# Design review: a minibinder on the serine helix of an anti-sigma factor antagonist

The residue to know first is a serine on the target, sitting where a loop gives way to a helix. Its hydroxyl and backbone offer hydrogen bonds, while the helix beyond it turns greasy side chains toward the binder. In this protein family, a conserved serine typically serves as a phosphorylation switch.

The target is an anti-sigma factor antagonist from an unclassified Actinomadura: MTAMSESAGTGPTLSTVVGAAGPWTTVELTGELDLATAPALLDEVAGLIAREAPPRIALEVSRVSFCDSSGINVFIRLWKRAAACGGELVLLRPPARLADLVSRAGLDEHLRVCEALPEVPGATPEPA

The binder is a 63-residue minibinder, and the starting design reads: MKIIDYGKYRIFISFAKYGKLIILYLDLKDGDPELVVVDFDPDADYESIAEAAIEAIEKRLNQ

Structure prediction before any mutation:
Amino acid sequence: MTAMSESAGTGPTLSTVVGAAGPWTTVELTGELDLATAPALLDEVAGLIAREAPPRIALEVSRVSFCDSSGINVFIRLWKRAAACGGELVLLRPPARLADLVSRAGLDEHLRVCEALPEVPGATPEPA
Amino acid sequence: MKIIDYGKYRIFISFAKYGKLIILYLDLKDGDPELVVVDFDPDADYESIAEAAIEAIEKRLNQ
């Protein structure tokens, strides 16, 4: 560990905070989702999807300030992976620019866009 | 971001730094999306951008 050198100015412009809300695993995103930051996000959330059955993932995107085609790629790939495992991925609270992009792209017909976490009928914090 | 349809594909085109295009395409019914990054003249018009994206996709599909 040679972390004495500065990492400012070269660090990632996207940060994530993983949490839980009822049946949902939440991933709060802050910053820019672009070619430089997309691969790490994909790997991290794909790992979360792989550990849950069924995966219920909410990407909280209210603090995403930028999203390009590489970001759209991440949303689609993660949505497809969650669905393939019998689960779901939603976008929670997108800013107006991102919500408009998702709508113009036709993605909101496949990927749920939410202002609050959906309630899961019959779901409880403790299934056993 | 520019969004176009080409046959069964939907194509998403973004500029990246240093004269790069980020091209995402997917078959809306099947398959995983594919991401291709190509060099591109940043001064080219939008029609040239769409043509370059389609050309890059066709090269990928013919591999």
């Amino acid at each position: 560990m040679t972390a004495m050198s500065e990492s400012a100015g070269t660090g990632p412009t996207l940060s994530t905070v993983v949490g839980a809300a009822g049946p949902w695993t939440t991933v709060e995103l802050t910053g820019e989702l672009d070619l430089a930051t997309a691969p790490a996000l994909l790997d991290e959330v794909a790992g979360l999807i792989a550990r849950e059955a069924p995966p219920r993932i909410a990407l909280e995107v209210s603090r995403v300030s930028f999203c390009d085609s590489s970001g759209i790629n991440v949303f689609i790939r993660l949505w497809k992976r969650a669905a393939a495992c019998g689960g779901e991925l939603v976008l929670l609270r997108p800013p107006a620019r991102l919500a408009d992009l998702v709508s113009r792209a036709g993605l909101d017909e496949h990927l749920r866009v939410c202002e609050a976490l959906p309630e899961v009928p019959g779901a409880t914090p403790e299934p056993a | 971001m520019k969004i176009i349809d080409y046959g069964k594909y939907r194509i998403f085109i973004s500029f990246a730094k240093y004269g790069k295009l980020i091209i995402l395409y997917l078959d809306l019914k099947d398959g995983d999306p594919e991401l291709v990054v190509v060099d591109f003249d940043p001064d080219a018009d939008y029609e040239s951008i769409a043509e370059a994206a389609i050309e890059a996709i066709e090269k990928r599909l013919n591999q």

The serine is Ser69. Around it lie the target's Asp68, Ser70, Ile72 and Asn73; further along the helix come Ile76, Arg77, Trp79 and Lys80. Leu101, Arg104, Ala105 and His110 line another side, and the target's Leu35 sits at the edge.

Structures and binding outcomes here are computed, not measured. Each candidate is built on the parent, the best design so far, and replaces it only if predicted to bind better.

## The central strands and their flanks

The first candidate carries three substitutions: asparagine in place of Phe12, asparagine in place of Ile22, and glycine in place of Leu35. In the parent, Phe12 (strand 2) packs against Ala105 while its backbone hydrogen-bonds to Ser69. Ile22 (strand 3) covers the target's Leu35, Ser69 and Ser70, and the binder's Leu35 (strand 4) covers Ser70 and Asn73. If these changes were made, binding would probably be badly compromised, so the parent stays. The model gives no trustworthy placement for the new residues. A likely reason is that three hydrophobic side chains disappear at once.

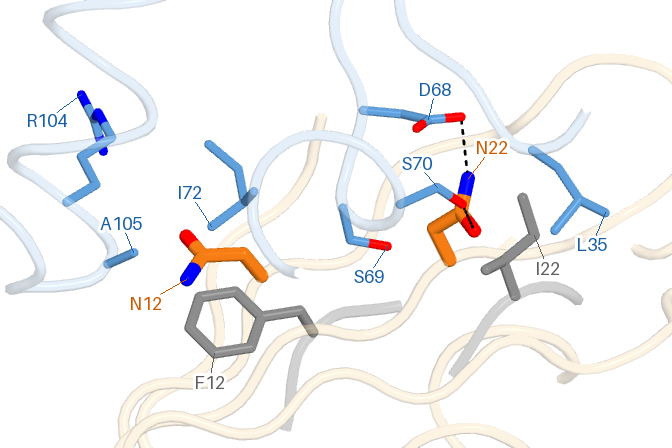
Asparagine in place of Ile22 and Phe12, with the old side chains gray, the new ones orange and target residues including Leu35, Ser69 and Ala105 blue. The close-ups each come from a single predicted structure, whose polar contacts are dashed; the discussion ignores those that don't recur across predictions.

The next candidate puts arginine in place of Ile3, glutamine in place of Asp32 and glutamate in place of Pro33. Ile3 (strand 1) packs on Ala105. In the loop, Asp32 only grazes Lys80, while Pro33 rests on Ile76 and Arg77 and hydrogen-bonds to Arg77 through its backbone. The combined variant is a predicted drop, and a large one; the parent is kept. No dependable pose emerges, perhaps because charged groups replace two hydrophobic contacts, though the three effects cannot be separated.

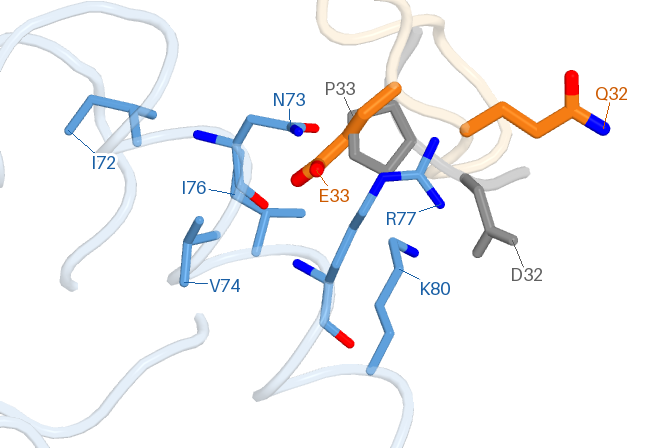
Glutamate in place of Pro33 and glutamine in place of Asp32, laid onto the earlier design's pose near Ile76, Arg77 and Lys80.

A single substitution follows: lysine in place of Leu24. This strand 3 leucine sits against Ile72 and Asn73. The lysine is predicted to render the binder far less sticky toward the target, and the parent stands. Its contacts cannot be read with confidence, but a charged amine is probably a poor partner for Ile72.

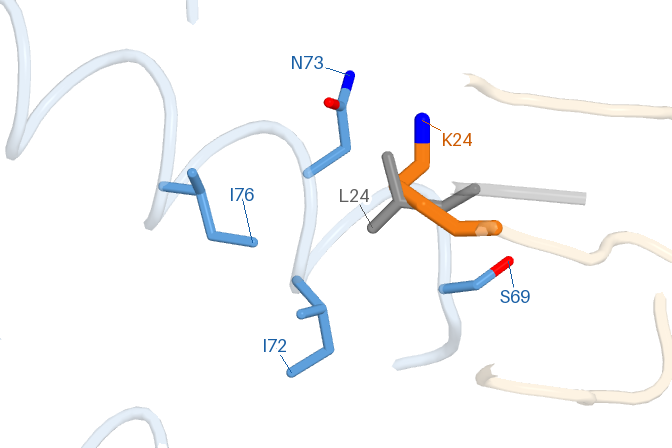
Lysine in place of Leu24, beside Ser69, Ile72, Asn73 and Ile76.

## The polar edge at Asp68 and the fourth strand

This candidate combines methionine in place of Arg10, threonine in place of Ile13 and glutamate in place of Ser14, all on strand 2. Arg10's side chain hydrogen-bonds to the backbone of Ala105, and Ile13 lightly brushes Ser69. Ser14 packs on Asp68 and hydrogen-bonds to Ser69 through both its backbone and its side chain. Taken together, these changes may well leave binding about as tight as in the parent, which is therefore retained. Met10 packs on Ala105, Thr13 has no lasting contact, and Glu14 keeps side-chain hydrogen bonds to Ser69 despite lying near the like-charged Asp68. Elsewhere, Leu28 gains packing on Leu107 and His110, while Phe12 loses its backbone bond to Ser69. Gains and losses may simply balance.

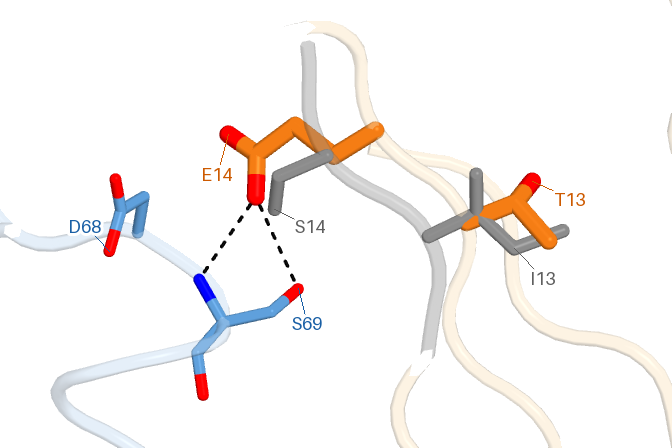
Glutamate in place of Ser14 and threonine in place of Ile13, near Asp68 and Ser69.

Next comes glutamate in place of the binder's Leu35, the strand 4 residue resting on Ser70 and Asn73. The predicted binding verdict is much worsened, and the parent remains. Glu35 does hydrogen-bond to Ser70, but Phe12's backbone bond to Ser69 and Ile22's packing there both vanish. The new bond probably does not repay the cost of placing a charge in this contact.

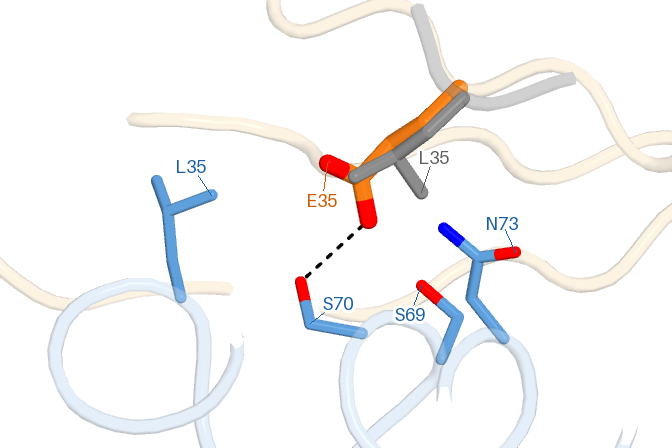
Glutamate in place of the binder's Leu35, with the target's Leu35, Ser69, Ser70 and Asn73.

## The loop beside Trp79, and the first residue

Here the substitution is methionine in place of Gly31, a loop residue that just reaches Lys80. The complex with Met31 is likely tighter than the parent's, by a plain margin, so Met31 is carried forward. It packs on Trp79 and His110, and its backbone hydrogen-bonds to Lys80. The likely gain is hydrophobic surface that glycine, lacking a side chain, cannot provide.

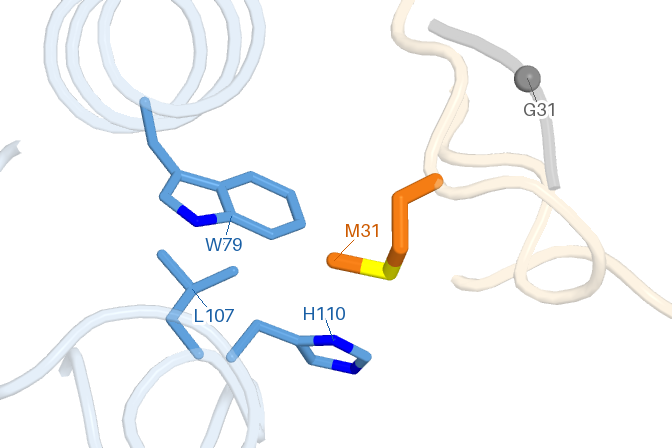
Methionine in place of Gly31, with the old binder laid onto the new pose beside Trp79, Leu107 and His110.

On that parent, another candidate combines threonine in place of Met1, lysine in place of Arg10 and serine in place of Met31. Met1 packs on Asp68, Ile72 and Leu101; Arg10 packs on Ala105 and hydrogen-bonds to its backbone; Met31 has the contacts just described. If all three were changed, binding would probably be severely compromised, and the parent is unchanged. Thr1 keeps only Leu101, Lys10 keeps only its packing, and Ser31 keeps only the backbone bond to Lys80. Lost hydrophobic bulk at positions 1 and 31 is a plausible cause, but the blame cannot be divided.

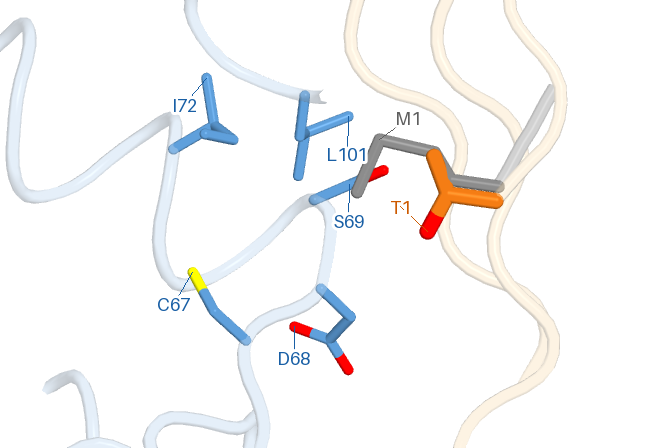
Threonine in place of Met1, near Asp68, Ser69, Ile72 and Leu101.

Tyrosine in place of Glu34 is tested alone. This strand 4 glutamate makes only slight contact with Arg77. The variant is predicted to bring no gain and no loss, so the parent holds. Tyr34 finds no stable partner on the target; with so little contact there to begin with, little is probably at stake.

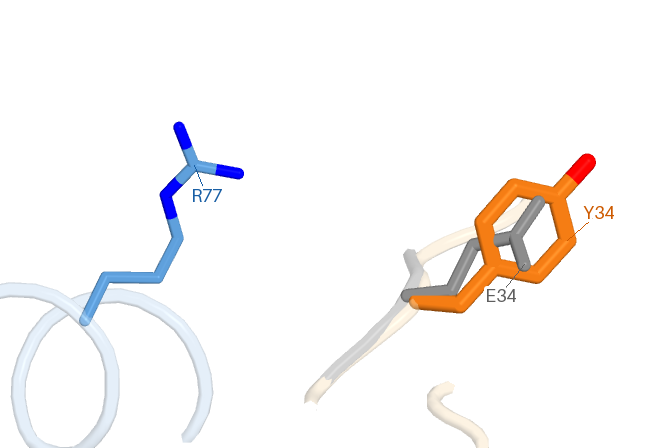
Tyrosine in place of Glu34, near Arg77.

## The strand face over Ile72 and Asn73

Three substitutions arrive together: arginine in place of Met1, histidine in place of Leu24 and tyrosine in place of the binder's Leu35. The parent's Met1 covers Asp68, Ile72 and Leu101, Leu24 covers Ile72 and Asn73, and Leu35 covers Ser70 and Asn73. The modelled result is a binder much less sticky toward the target, and the parent is kept. No reliable new contacts can be described. Swapping three fitted hydrophobic residues for bulkier or more polar ones may be too much, but no single change can be held responsible.

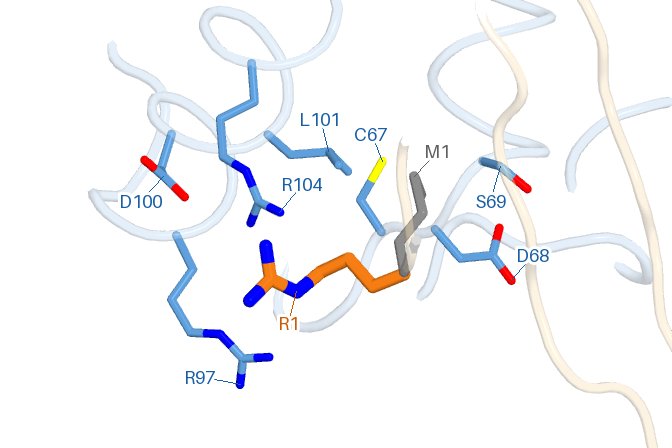
Arginine in place of Met1, near Asp68, Arg97, Asp100 and Leu101.

Proline in place of Leu24 returns to the same strand 3 contact with Ile72 and Asn73. Taken alone, this variant may well bind far less tightly than the parent, which stays in place. Again the pose is too uncertain to interpret. Proline generally suits the middle of a strand poorly, which may be the trouble.

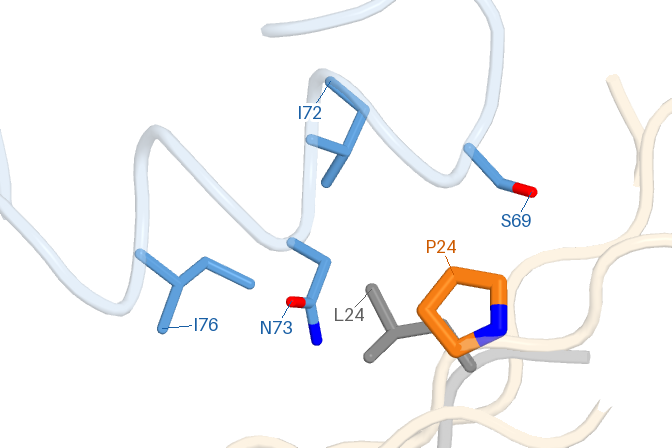
Proline in place of Leu24, beside Ser69, Ile72 and Asn73.

Then glutamine takes the place of the binder's Leu35, which still rests on Ser70 and Asn73. The predicted binding verdict is improved, and Gln35 joins the parent. The contacts alone hardly account for this: Gln35 touches its neighbors only lightly, and Phe12's backbone bond and Ile22's packing at Ser69 are lost, while Met1 gains packing on Ser69. Being polar yet uncharged, glutamine may suit Ser70 and Asn73 better than glutamate does.

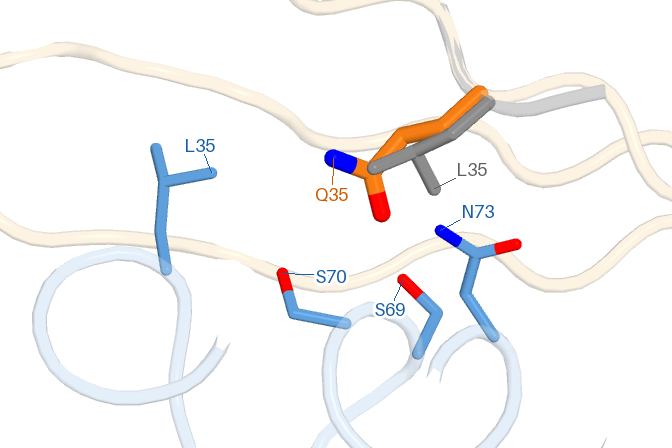
Glutamine in place of the binder's Leu35, with the target's Leu35, Ser69, Ser70 and Asn73.

## The target's Leu35 edge, and Asn73 again

This candidate has phenylalanine in place of Ala16, lysine in place of Tyr18 and serine in place of Asp32. Ala16 packs on the target's Leu35, Tyr18 has no steady contact, and Asp32 now forms a salt bridge with Lys80. The complex is likely no different in strength from the parent's, and the parent is retained. Phe16 spreads over Asp34, Leu35 and Ala36, Lys18 still finds nothing, and Ser32 merely skims Lys80. Extra aromatic contact may be offsetting the lost salt bridge.

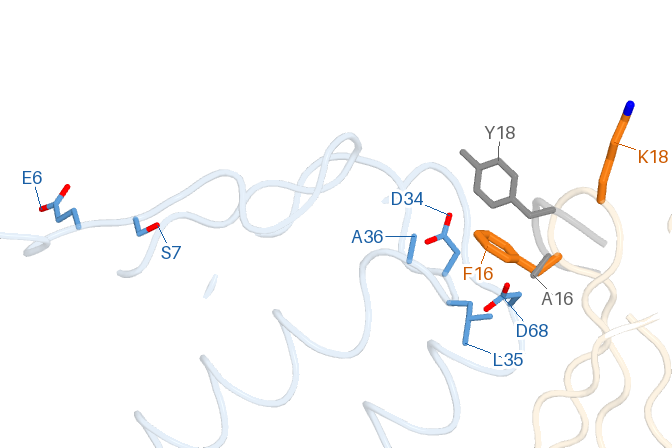
Phenylalanine in place of Ala16 and lysine in place of Tyr18, near the target's Asp34, Leu35 and Ala36.

Asparagine in place of Leu24 is the next single substitution, again where leucine meets Ile72 and Asn73. If it were made, binding would probably be greatly compromised; the parent stays. Yet this pose looks richly bonded: Asn24's side chain hydrogen-bonds to Ser69, including its backbone, and to Asn73. What it no longer does is pack on Ile72. Losing that hydrophobic contact probably outweighs the polar gains.

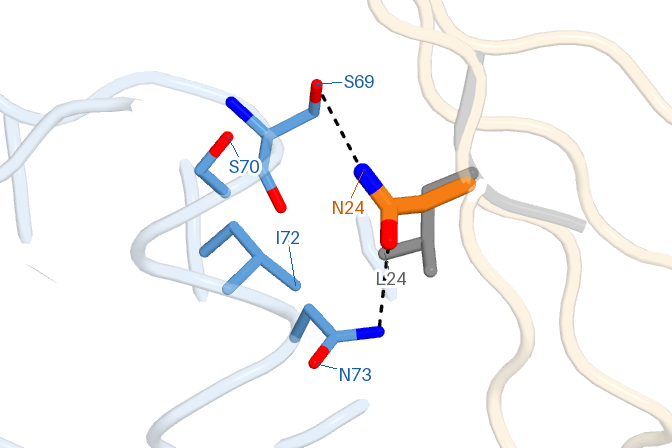
Asparagine in place of Leu24, with Ser69, Ser70, Ile72 and Asn73.

## The Ala105 side and the binder's helix

Lysine in place of Arg10, valine in place of Ile22 and histidine in place of Glu34 come as a set. Arg10 packs on Ala105 and hydrogen-bonds to its backbone, Ile22 packs on the target's Leu35, and Glu34 barely reaches Arg77. The set is a predicted draw, neither gain nor loss, so the parent is unchanged. Lys10 retains the packing but not the hydrogen bond. Val22 covers Leu35 and Ser70, with its backbone bonded to Ser69, and His34 adds little. Valine is still hydrophobic, which may be why the strand tolerates it.

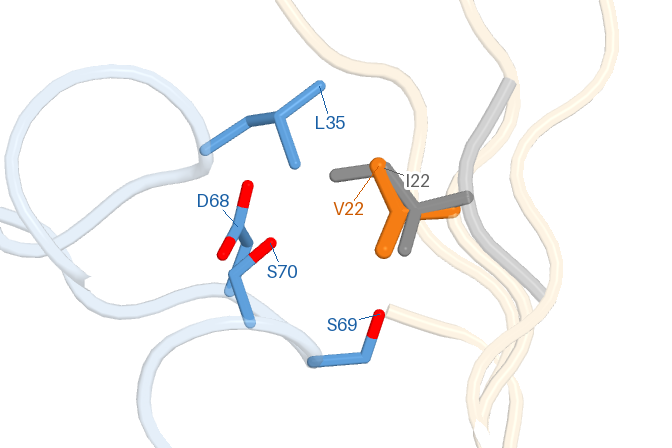
Valine in place of Ile22, near the target's Leu35, Asp68, Ser69 and Ser70.

Another set lies away from the target: serine in place of Ala44, in a loop, with aspartate in place of Tyr46 and isoleucine in place of Ala52, both in helix 1. None of the old residues has a steady target contact. The new binder is predicted to be stickier toward the target, and all three substitutions are carried forward. The replacements touch nothing on the target either. Ile22 gains a backbone bond to Ser69, but Arg10 and Phe12 each lose some packing, so the contacts do not explain the gain.

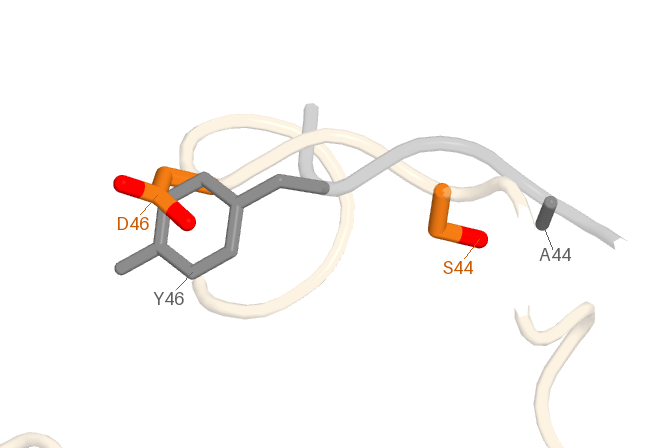
Serine in place of Ala44 and aspartate in place of Tyr46, with the old binder laid onto the new pose and no target residue close enough to draw.

The following candidate has methionine in place of Phe12, tyrosine in place of Phe40 and glutamine in place of Ser48. Phe12 packs on Arg104 and Ala105; loop residue Phe40 and helix residue Ser48 have no steady target contact. Taken together, these changes may well make binding tighter than in the parent, and all three are adopted. Met12 itself touches Ser69, Ile72 and Ala105 only lightly. Meanwhile Ile3 regains Ala105, Ile22 packs on Ser70 and Leu28 reaches Gly106. A slimmer side chain at position 12 may let these neighbors settle closer, though the other two changes could contribute.

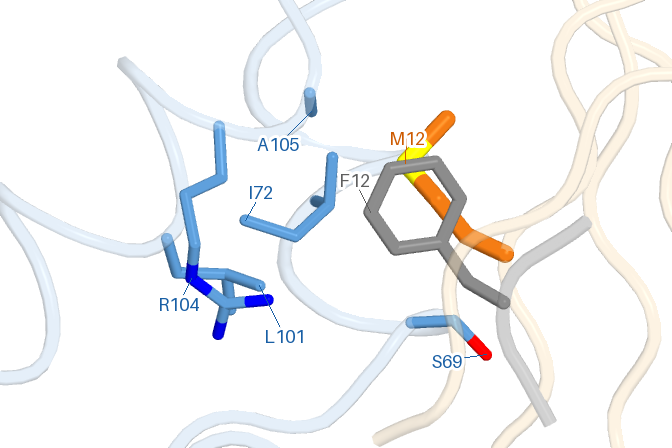
Methionine in place of Phe12, near Ser69, Ile72, Arg104 and Ala105.

## The resulting design

That last candidate is the overall best, predicted to bind far better than the starting design: MKIIDYGKYRIMISFAKYGKLIILYLDLKDMDPEQVVVDYDPDSDDEQIAEIAIEAIEKRLNQ

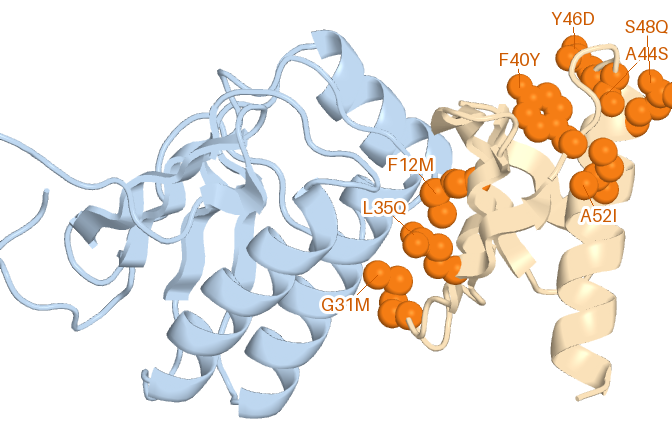
The whole final complex, with the target pale blue, the binder pale orange and the side chains that differ from the start shown as orange spheres.

## What this target wants from a binder

The predictions favor a hydrophobic core with polar groups placed selectively around it. Position 24 gives the clearest lesson: keep leucine against Ile72 and Asn73. Lysine, proline and asparagine each fail there alone, the last despite new hydrogen bonds.

Position 35 favors a neutral polar side chain. Glutamine beats leucine beside Ser70 and Asn73, whereas glutamate is much worse. Position 31 favors methionine over glycine, reaching toward Trp79 and His110.

Other preferences are less certain because edits came together. Hydrophobic residues look sensible at positions 1, 3 and 22, with valine apparently acceptable at 22. Pro33 is worth keeping over Ile76 and Arg77. Methionine at 12 belongs to a successful set, but its own share is unknown.

Ser14 offers hydrogen bonds to Ser69, and Arg10 one to the backbone of Ala105, yet sets that alter them can break even. Position 34 seems permissive. The changes in the helix and its neighboring loop help as sets, for reasons the contacts do not reveal.

Above all, the predictions advise against putting charge at positions 24 or 35, and against counting hydrogen bonds as compensation for lost hydrophobic packing.